Engineer: The target is the molybdopterin synthase catalytic subunit: MSLEQVTKADQPATDDDAMLVRVQREDFSIDEELKRVRRRSKRIGGIAMFLGTARDRSKGKDVDGITFEHYEGMAQKKLREIRERAIKDFGVIEVLVLHRYGEITIGENIVLIIAAAEHRAEAFRACQWAIDELKQITPIWKLEHTPEGEVWVEEHP

The starting minibinder is: MEFTAVVDGKEYRATAQPRPGTDTYYALLVPPDKPPDSNDFKLGLARRDGDSFELLEVIGSSTARRQ

This is the structural model for those sequences.
Amino acid sequence: MSLEQVTKADQPATDDDAMLVRVQREDFSIDEELKRVRRRSKRIGGIAMFLGTARDRSKGKDVDGITFEHYEGMAQKKLREIRERAIKDFGVIEVLVLHRYGEITIGENIVLIIAAAEHRAEAFRACQWAIDELKQITPIWKLEHTPEGEVWVEEHP
Amino acid sequence: MEFTAVVDGKEYRATAQPRPGTDTYYALLVPPDKPPDSNDFKLGLARRDGDSFELLEVIGSSTARRQ
């Protein structure tokens, strides 16, 4: 007798699927994440990537450090939605979405999006759409540490 | 843990989640006619007020353009 009922969010996924969408404190290796995506299919002929990194200046002021905070659970859910919609709407083979949280040192990685498709056009479109959507619907925020204190950062238009 | 929050005279269905290392909570505010995971939300800080919560401020909003 197997377990009778598991929500889709609770069902076991393959290790590869579970690792394609992450909200994590730890830094990541671009090479390892590219390998993870490339393993999905030999049909991949184009890969587009967005890497967001921590800058030392904001609005003309020095930034000493950045903390990303997030609404746990919902952040992961929204990133998973973005991956699924990007694959469906652009017909790409795979999308990886990874966002860090916690304290991030200037120059460190923040967010990685990899879109892999048969051809470059849809890979670029999916990647651009995914980062734009992430910034619009994901409950993940940046708190900048300045000499005067901490400031929540409004998203730039 | 649900509560009602009011922003600019409008009611929202809110849920609270501890903000680590503080005595405040994150509040996720969704219009009452939308599902809990709506892409139409506001984010705020709240504090416990008896058996419920008090919204202290809004720190961000979704900017979803789709219906």
């Amino acid at each position: 007798m197997s377990l009778e009922q598991v929500t889709k969010a609770d069902q076991p996924a393959t290790d590869d699927d579970a690792m394609l969408v992450r909200v994590q404190r730890e830094d990541f290796s671009i090479d390892e994440e590219l390998k993870r995506v490339r393993r999905r299919s030999k049909r991949i002929g184009g890969i587009a990537m967005f890497l967001g990194t921590a800058r030392d200046r904001s609005k003309g002021k020095d930034v000493d450090g950045i903390t990303f905070e997030h609404y746990e659970g919902m952040a992961q859910k929204k990133l998973r939605e973005i991956r699924e919609r990007a694959i469906k709407d652009f017909g790409v083979i795979e999308v990886l979405v990874l966002h860090r949280y916690g304290e991030i040192t200037i120059g460190e990685n923040i967010v990685l999006i990899i879109a892999a498709a048969e051809h470059r056009a849809e890979a670029f479109r999916a990647c651009q759409w995914a980062i734009d959507e992430l910034k619009q619907i994901t409950p993940i925020w940046k708190l900048e540490h300045t000499p005067e204190g901490e400031v929540w950062v409004e998203e730039h238009p | 843990m649900e509560f009602t929050a009011v922003v600019d005279g409008k009611e929202y269905r809110a849920t609270a989640q501890p903000r680590p290392g503080t005595d405040t909570y994150y509040a996720l505010l969704v219009p009452p006619d939308k599902p809990p995971d709506s892409n139409d939300f506001k984010l705020g800080l709240a504090r416990r007020d008896g058996d419920s919560f008090e919204l202290l401020e809004v720190i961000g909003s979704s900017t979803a353009r789709r219906q």

Analyst: All structures and binding effects here are computed, not measured.

Engineer: With Q17Y+F41W, does the binder become less sticky?

Analyst: Yes, much less, the model predicts. Binder strand residue Q17 lay against target Y71 and E72, hydrogen-bonding to E72's backbone, while loop residue F41 rested on target I137 and P139. The mutant has no reliable pose. Either larger ring might fit poorly.

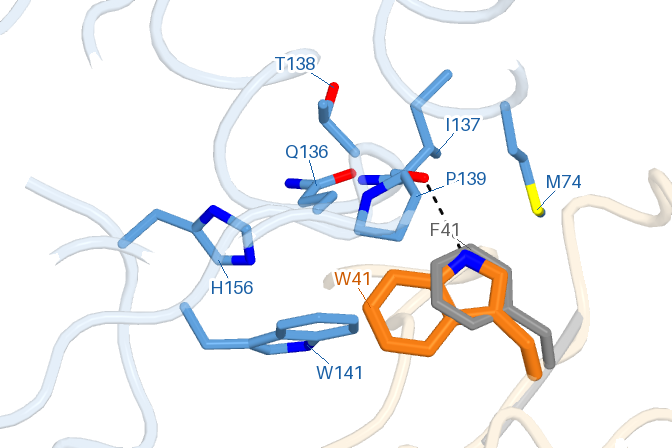
F41W near target I137 and P139, with the old side chain gray, the new one orange and target residues blue. Here and below, any dashes link polar atoms that lie close in one sampled model; only those that persist from model to model count as bonds in the text.

Engineer: How does A64S change affinity?

Analyst: It probably leaves it about unchanged. The binder's loop alanine only grazes target Q136 and I137, and serine only grazes Q136, so little seems at stake.

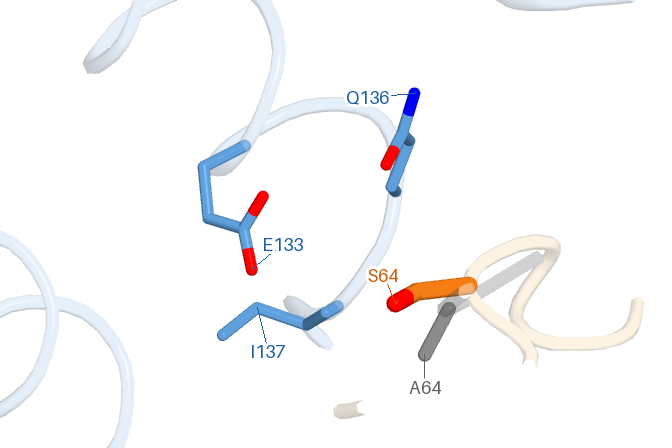
A64S near target Q136 and I137.

Engineer: Does Y26L+G60A improve on the current lead, still the starting design?

Analyst: No, predicted binding is on a par. Binder strand position 26 trades a hydrogen bond to target E69 and packing against E69 and Y71 for contact with W141, perhaps an even exchange. Loop position 60 barely reaches the target either way.

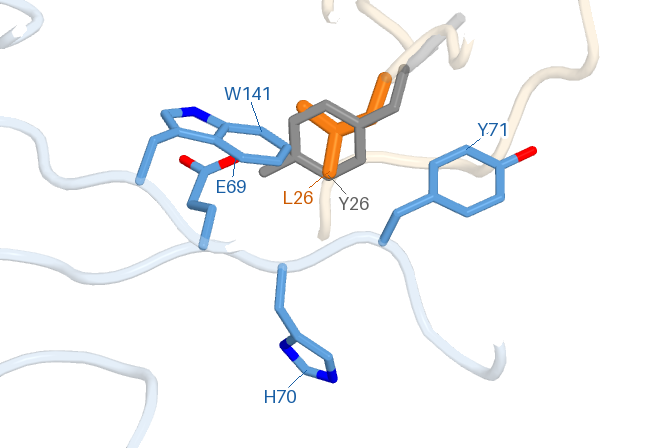
Y26L with target E69, Y71 and W141.

Engineer: Is the D37L+R66D mutant less sticky?

Analyst: Yes, it is predicted to be, and its pose is uncertain. The binder's loop D37 lay against target M74, formed a salt bridge with K77 and bonded through its backbone to K78. Leucine cannot pair with lysine, a plausible cause since binder R66 had no steady contact, though neither swap is isolated.

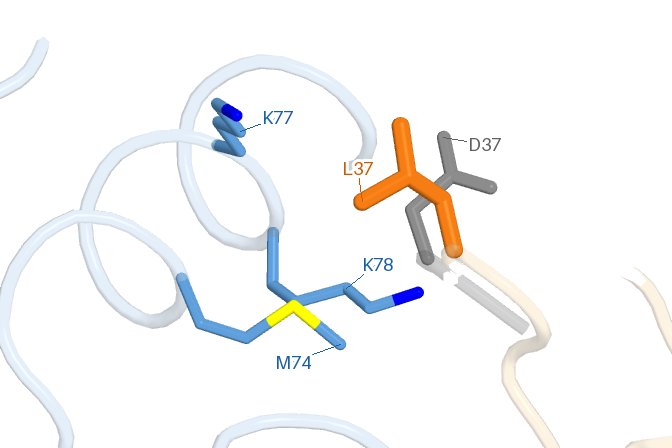
D37L beside target M74, K77 and K78.

Engineer: What does Y26E+D37E do to affinity?

Analyst: It probably lowers it. Binder E26 touches target W141, but loses the hydrogen bond to E69 and puts a like charge beside it. Binder E37 keeps the M74 and K78 contacts but loses the K77 salt bridge, suggesting that length matters as well as charge.

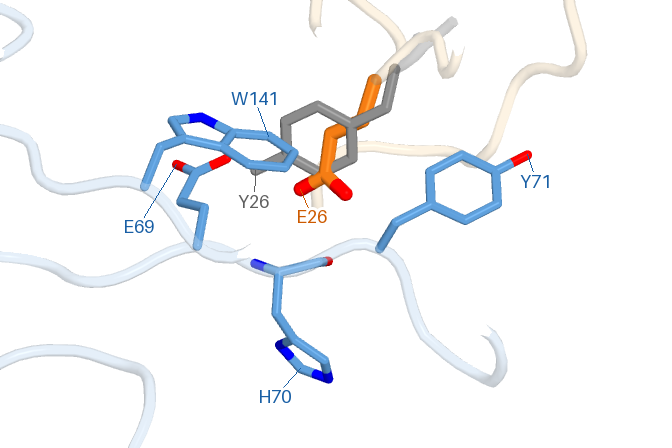
Y26E with target E69, Y71 and W141.

Engineer: Does G44A bind better than the current lead?

Analyst: No, the prediction is about level. Neither residue at this binder strand position makes steady target contact. Binder F41 picks up target T138, without apparent benefit.

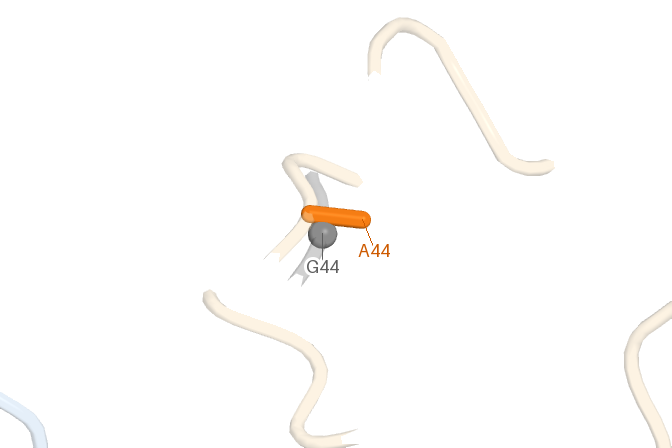
G44A, with no target residue close enough to draw.

Engineer: Does N39L make the binder less sticky?

Analyst: Yes, far less in the prediction. The binder's loop N39 hydrogen-bonded to target helix residues K78 and E81 and touched I137. Leucine is similar in size but cannot make those bonds, which may be why no dependable pose emerges.

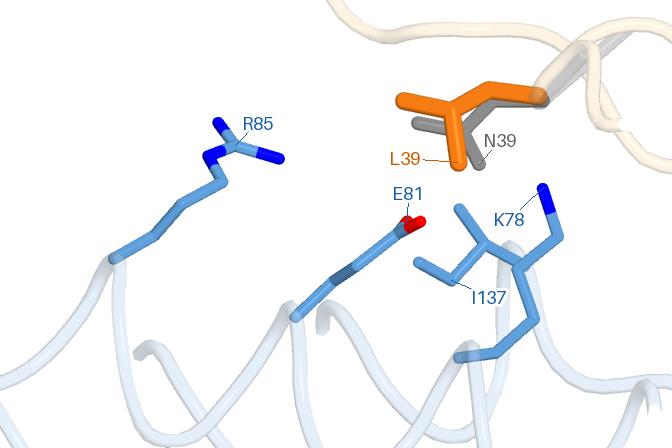
N39L among target K78, E81 and I137.

Engineer: How does Y26L+F41Y affect affinity?

Analyst: It probably raises it, and this mutant becomes the current lead. Binder Y41 keeps the packing on target I137 and P139 and adds hydrogen bonds to the backbone of I137 and T138. Binder L26 gives up E69 and sits against H70 and Y71. Y26L was neutral alongside G60A, which points to the new hydroxyl without proving it responsible.

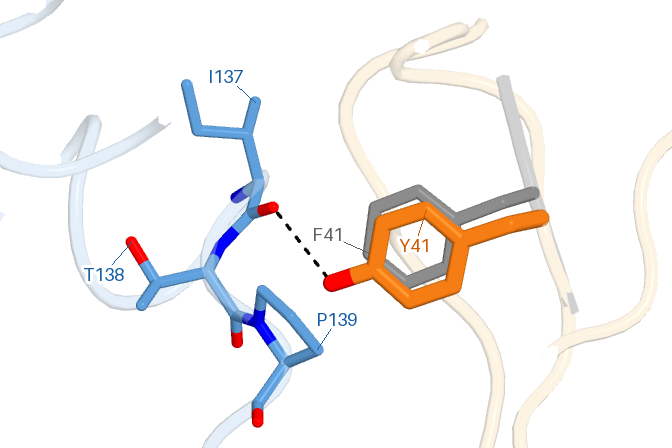
F41Y beside target I137, T138 and P139.

Engineer: Is binding improved with L26Y+I59K?

Analyst: No, it is predicted to decline. The restored binder Y26 touches target E69, Y71 and W141, and loop residue K59 meets W152 as isoleucine did. However, the pose shifts and binder T63 loses its backbone bond to target Q136. Either swap could be responsible.

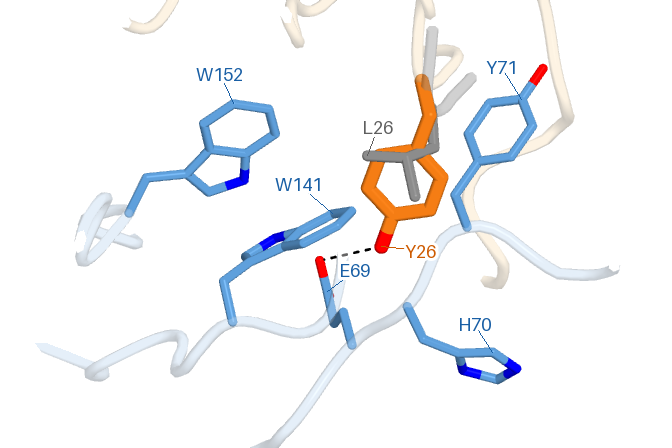
L26Y with target E69, Y71 and W141.

Engineer: Does A16V+L28R reduce stickiness?

Analyst: Yes, sharply, according to the model. Both are binder strand positions. Residue 16 goes from brushing target Y71 to bonding with it through the backbone. Arginine keeps leucine's contacts with target Y71 and M74 but brings positive charge near K78, a likely penalty. Binder T63 also loses its bond to Q136.

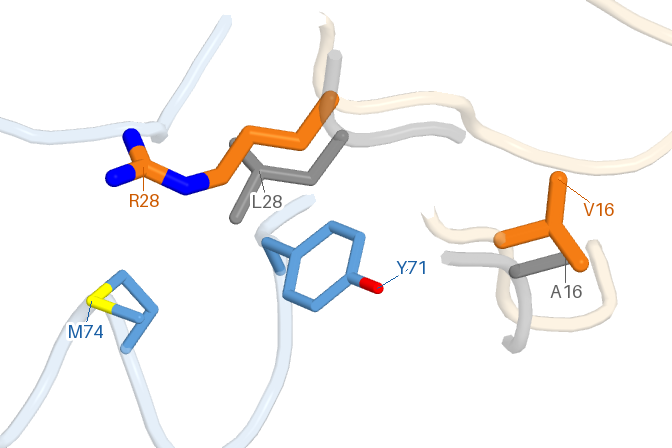
L28R and A16V near target Y71 and M74.

Engineer: How does L26E+A27M change affinity?

Analyst: It probably lowers it greatly, leaving no trustworthy pose. Binder L26 lay against target H70 and Y71, and its strand neighbour A27 hardly touched Y71. Glutamate may again be repelled by target E69, though the bulkier methionine could contribute.

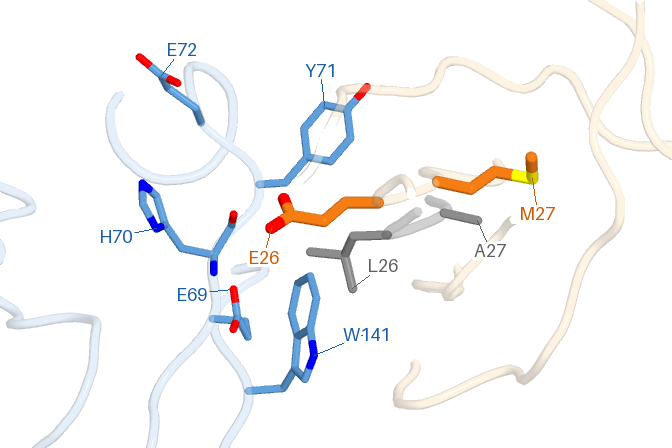
L26E and A27M near target E69, H70 and Y71.

Engineer: Does Q17N+R19S improve on the current lead?

Analyst: No, predicted binding declines steeply. The shorter binder N17 still touches target Y71 but loses E72. Serine at loop position 19 gives up arginine's salt bridge to target E69, and binder T15 loses a hydrogen bond to Y71. Reach appears to matter along this edge.

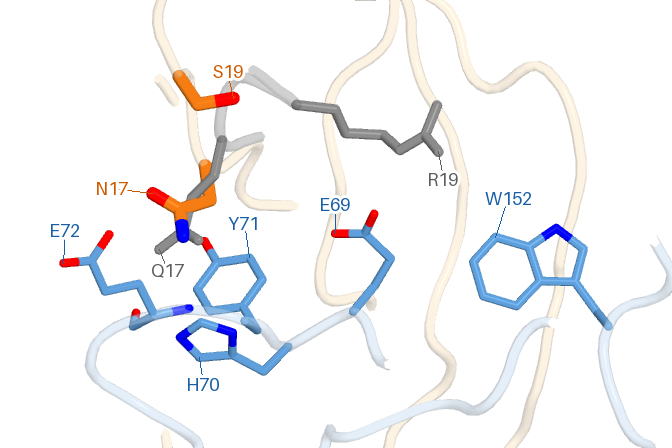
Q17N and R19S with target E69, Y71 and E72.

Engineer: With T15M+G60Y, is the binder less sticky?

Analyst: Yes, that is the prediction. Binder strand position 15 keeps its backbone bond to target Y71 but loses the side-chain one. Where glycine barely reached the target, Y60 lies against E154 and bonds to Q136's backbone, while binder T63 loses its own bond there. The gains apparently fail to cover the losses.

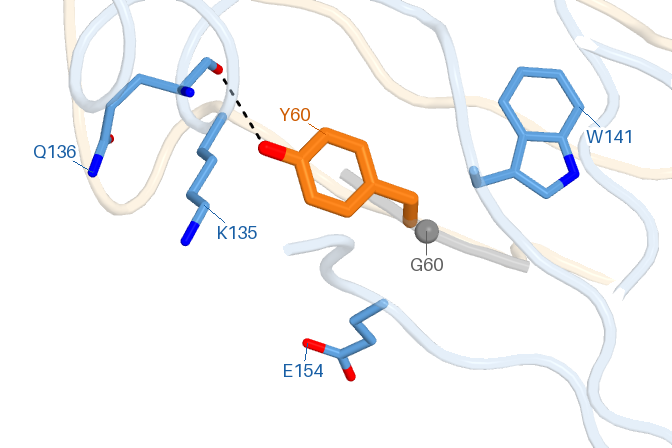
G60Y near target Q136 and E154.

Engineer: What happens to affinity with S38W?

Analyst: It probably falls. The binder's loop serine skimmed target M74 and K78, and tryptophan only skims K78. Binder T15 loses a hydrogen bond to target Y71, but the local contacts don't explain the drop.

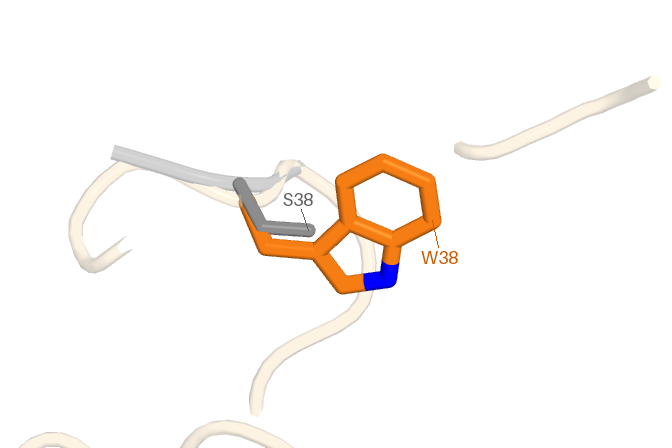
S38W, with no target residue near enough to show.

Engineer: Does L43K bind better than the current lead?

Analyst: Yes, predicted binding improves greatly, making it the current lead. On this binder strand, leucine touched only target W141. Lysine keeps that contact, adds P139 and hydrogen-bonds to I140's backbone. Its long carbon chain seems to supply packing while its amine reaches a polar partner. Binder L26 also moves from target H70 and Y71 to E69 and W141.

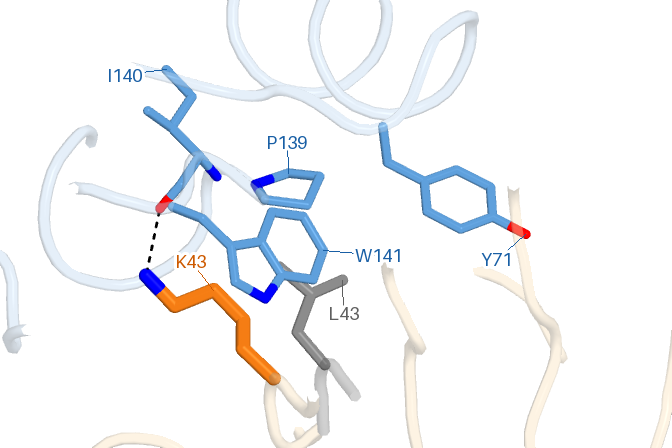
L43K beside target P139, I140 and W141.

Engineer: Is N39H+K43R less sticky?

Analyst: Yes, the model expects so. Binder H39 keeps the hydrogen bonds to target K78 and E81. Binder R43 keeps I140 and W141 and adds a bond to T138's backbone, but loses packing on P139. With so much preserved, the contacts offer no clear explanation.

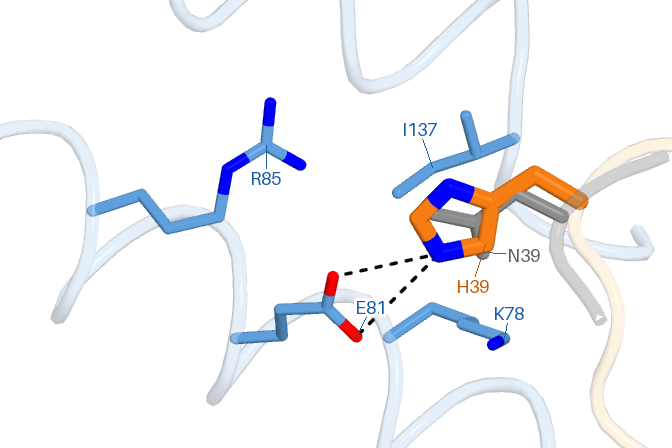
N39H among target K78, E81 and I137.

Engineer: How does T15F+I59F change affinity?

Analyst: It probably raises it, so this becomes the current lead. Binder position 15 trades its hydrogen bond to target Y71 for packing on helix residue L3. Binder F59 meets target W141, W152 and E154, as isoleucine did by this stage. A ring may suit those tryptophans better, but the two swaps cannot be separated.

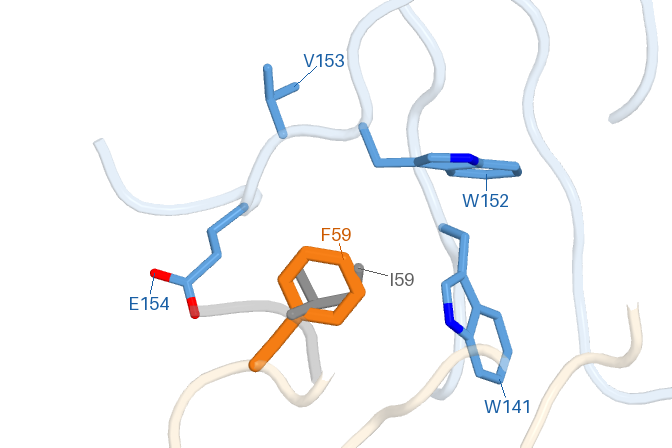
I59F with target W141, W152 and E154.

Engineer: Is binding improved with R19Y+S38G?

Analyst: No, a large decline is predicted. Binder Y19 keeps arginine's packing on target E69 and W152 but loses the E69 salt bridge, a likely cost. Binder G38 gains a backbone bond to target K78, which serine only brushed, though glycine may loosen the loop. Its neighbour D37 loses target M74.

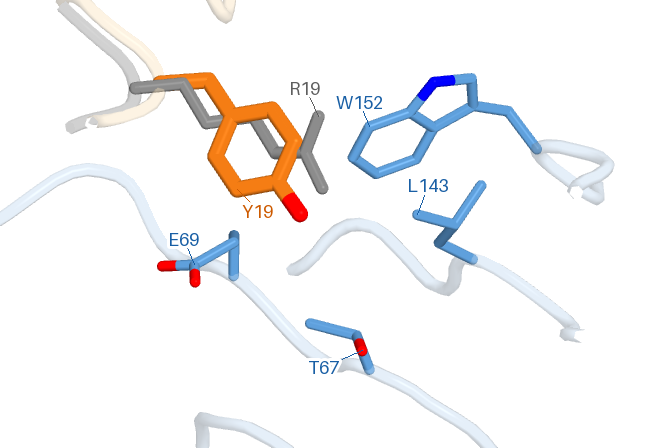
R19Y near target E69 and W152.

Engineer: Which design comes out best?

Analyst: The one carrying T15F+Y26L+F41Y+L43K+I59F. It has a confidently modelled interface and is predicted to bind far better than the start: MEFTAVVDGKEYRAFAQPRPGTDTYLALLVPPDKPPDSNDYKKGLARRDGDSFELLEVFGSSTARRQ

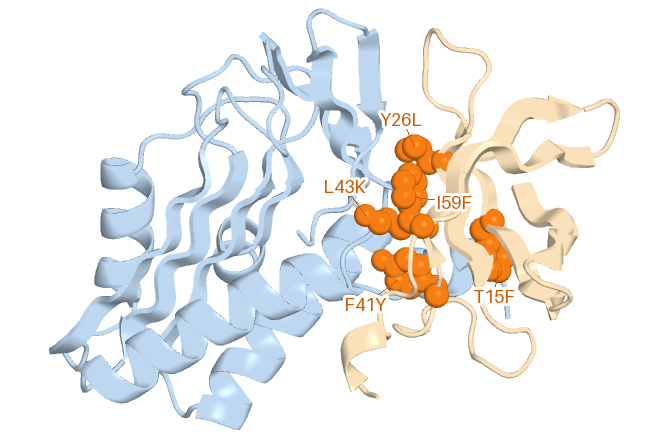
The final complex, with the target pale blue, the binder pale orange and the changed side chains as orange spheres.

Engineer: What does this target want from a binder?

Analyst: The predictions favor side chains that both pack and hydrogen-bond along the target stretch from I137 to W141. The clearest case is lysine at binder position 43, with tyrosine at 41 gaining in combination. Nonpolar binder residues cover the nearby surface: L26, L45 and F59 at target W141, L28 at Y71 and M74, and F15 at L3.

They also favor keeping the polar partners: binder N39 for target K78 and E81, D37 for K77, R19 for E69, and Q17 for the backbone of H70 and E72. Of these, only N39 was swapped alone.

The changes to avoid, mostly judged from paired swaps, are acid at binder 26 near target E69, positive charge at binder 28 near target K78, shorter side chains at 17 and 19, and tryptophan at 38. Small swaps at binder 44 and 64 are predicted to make little difference.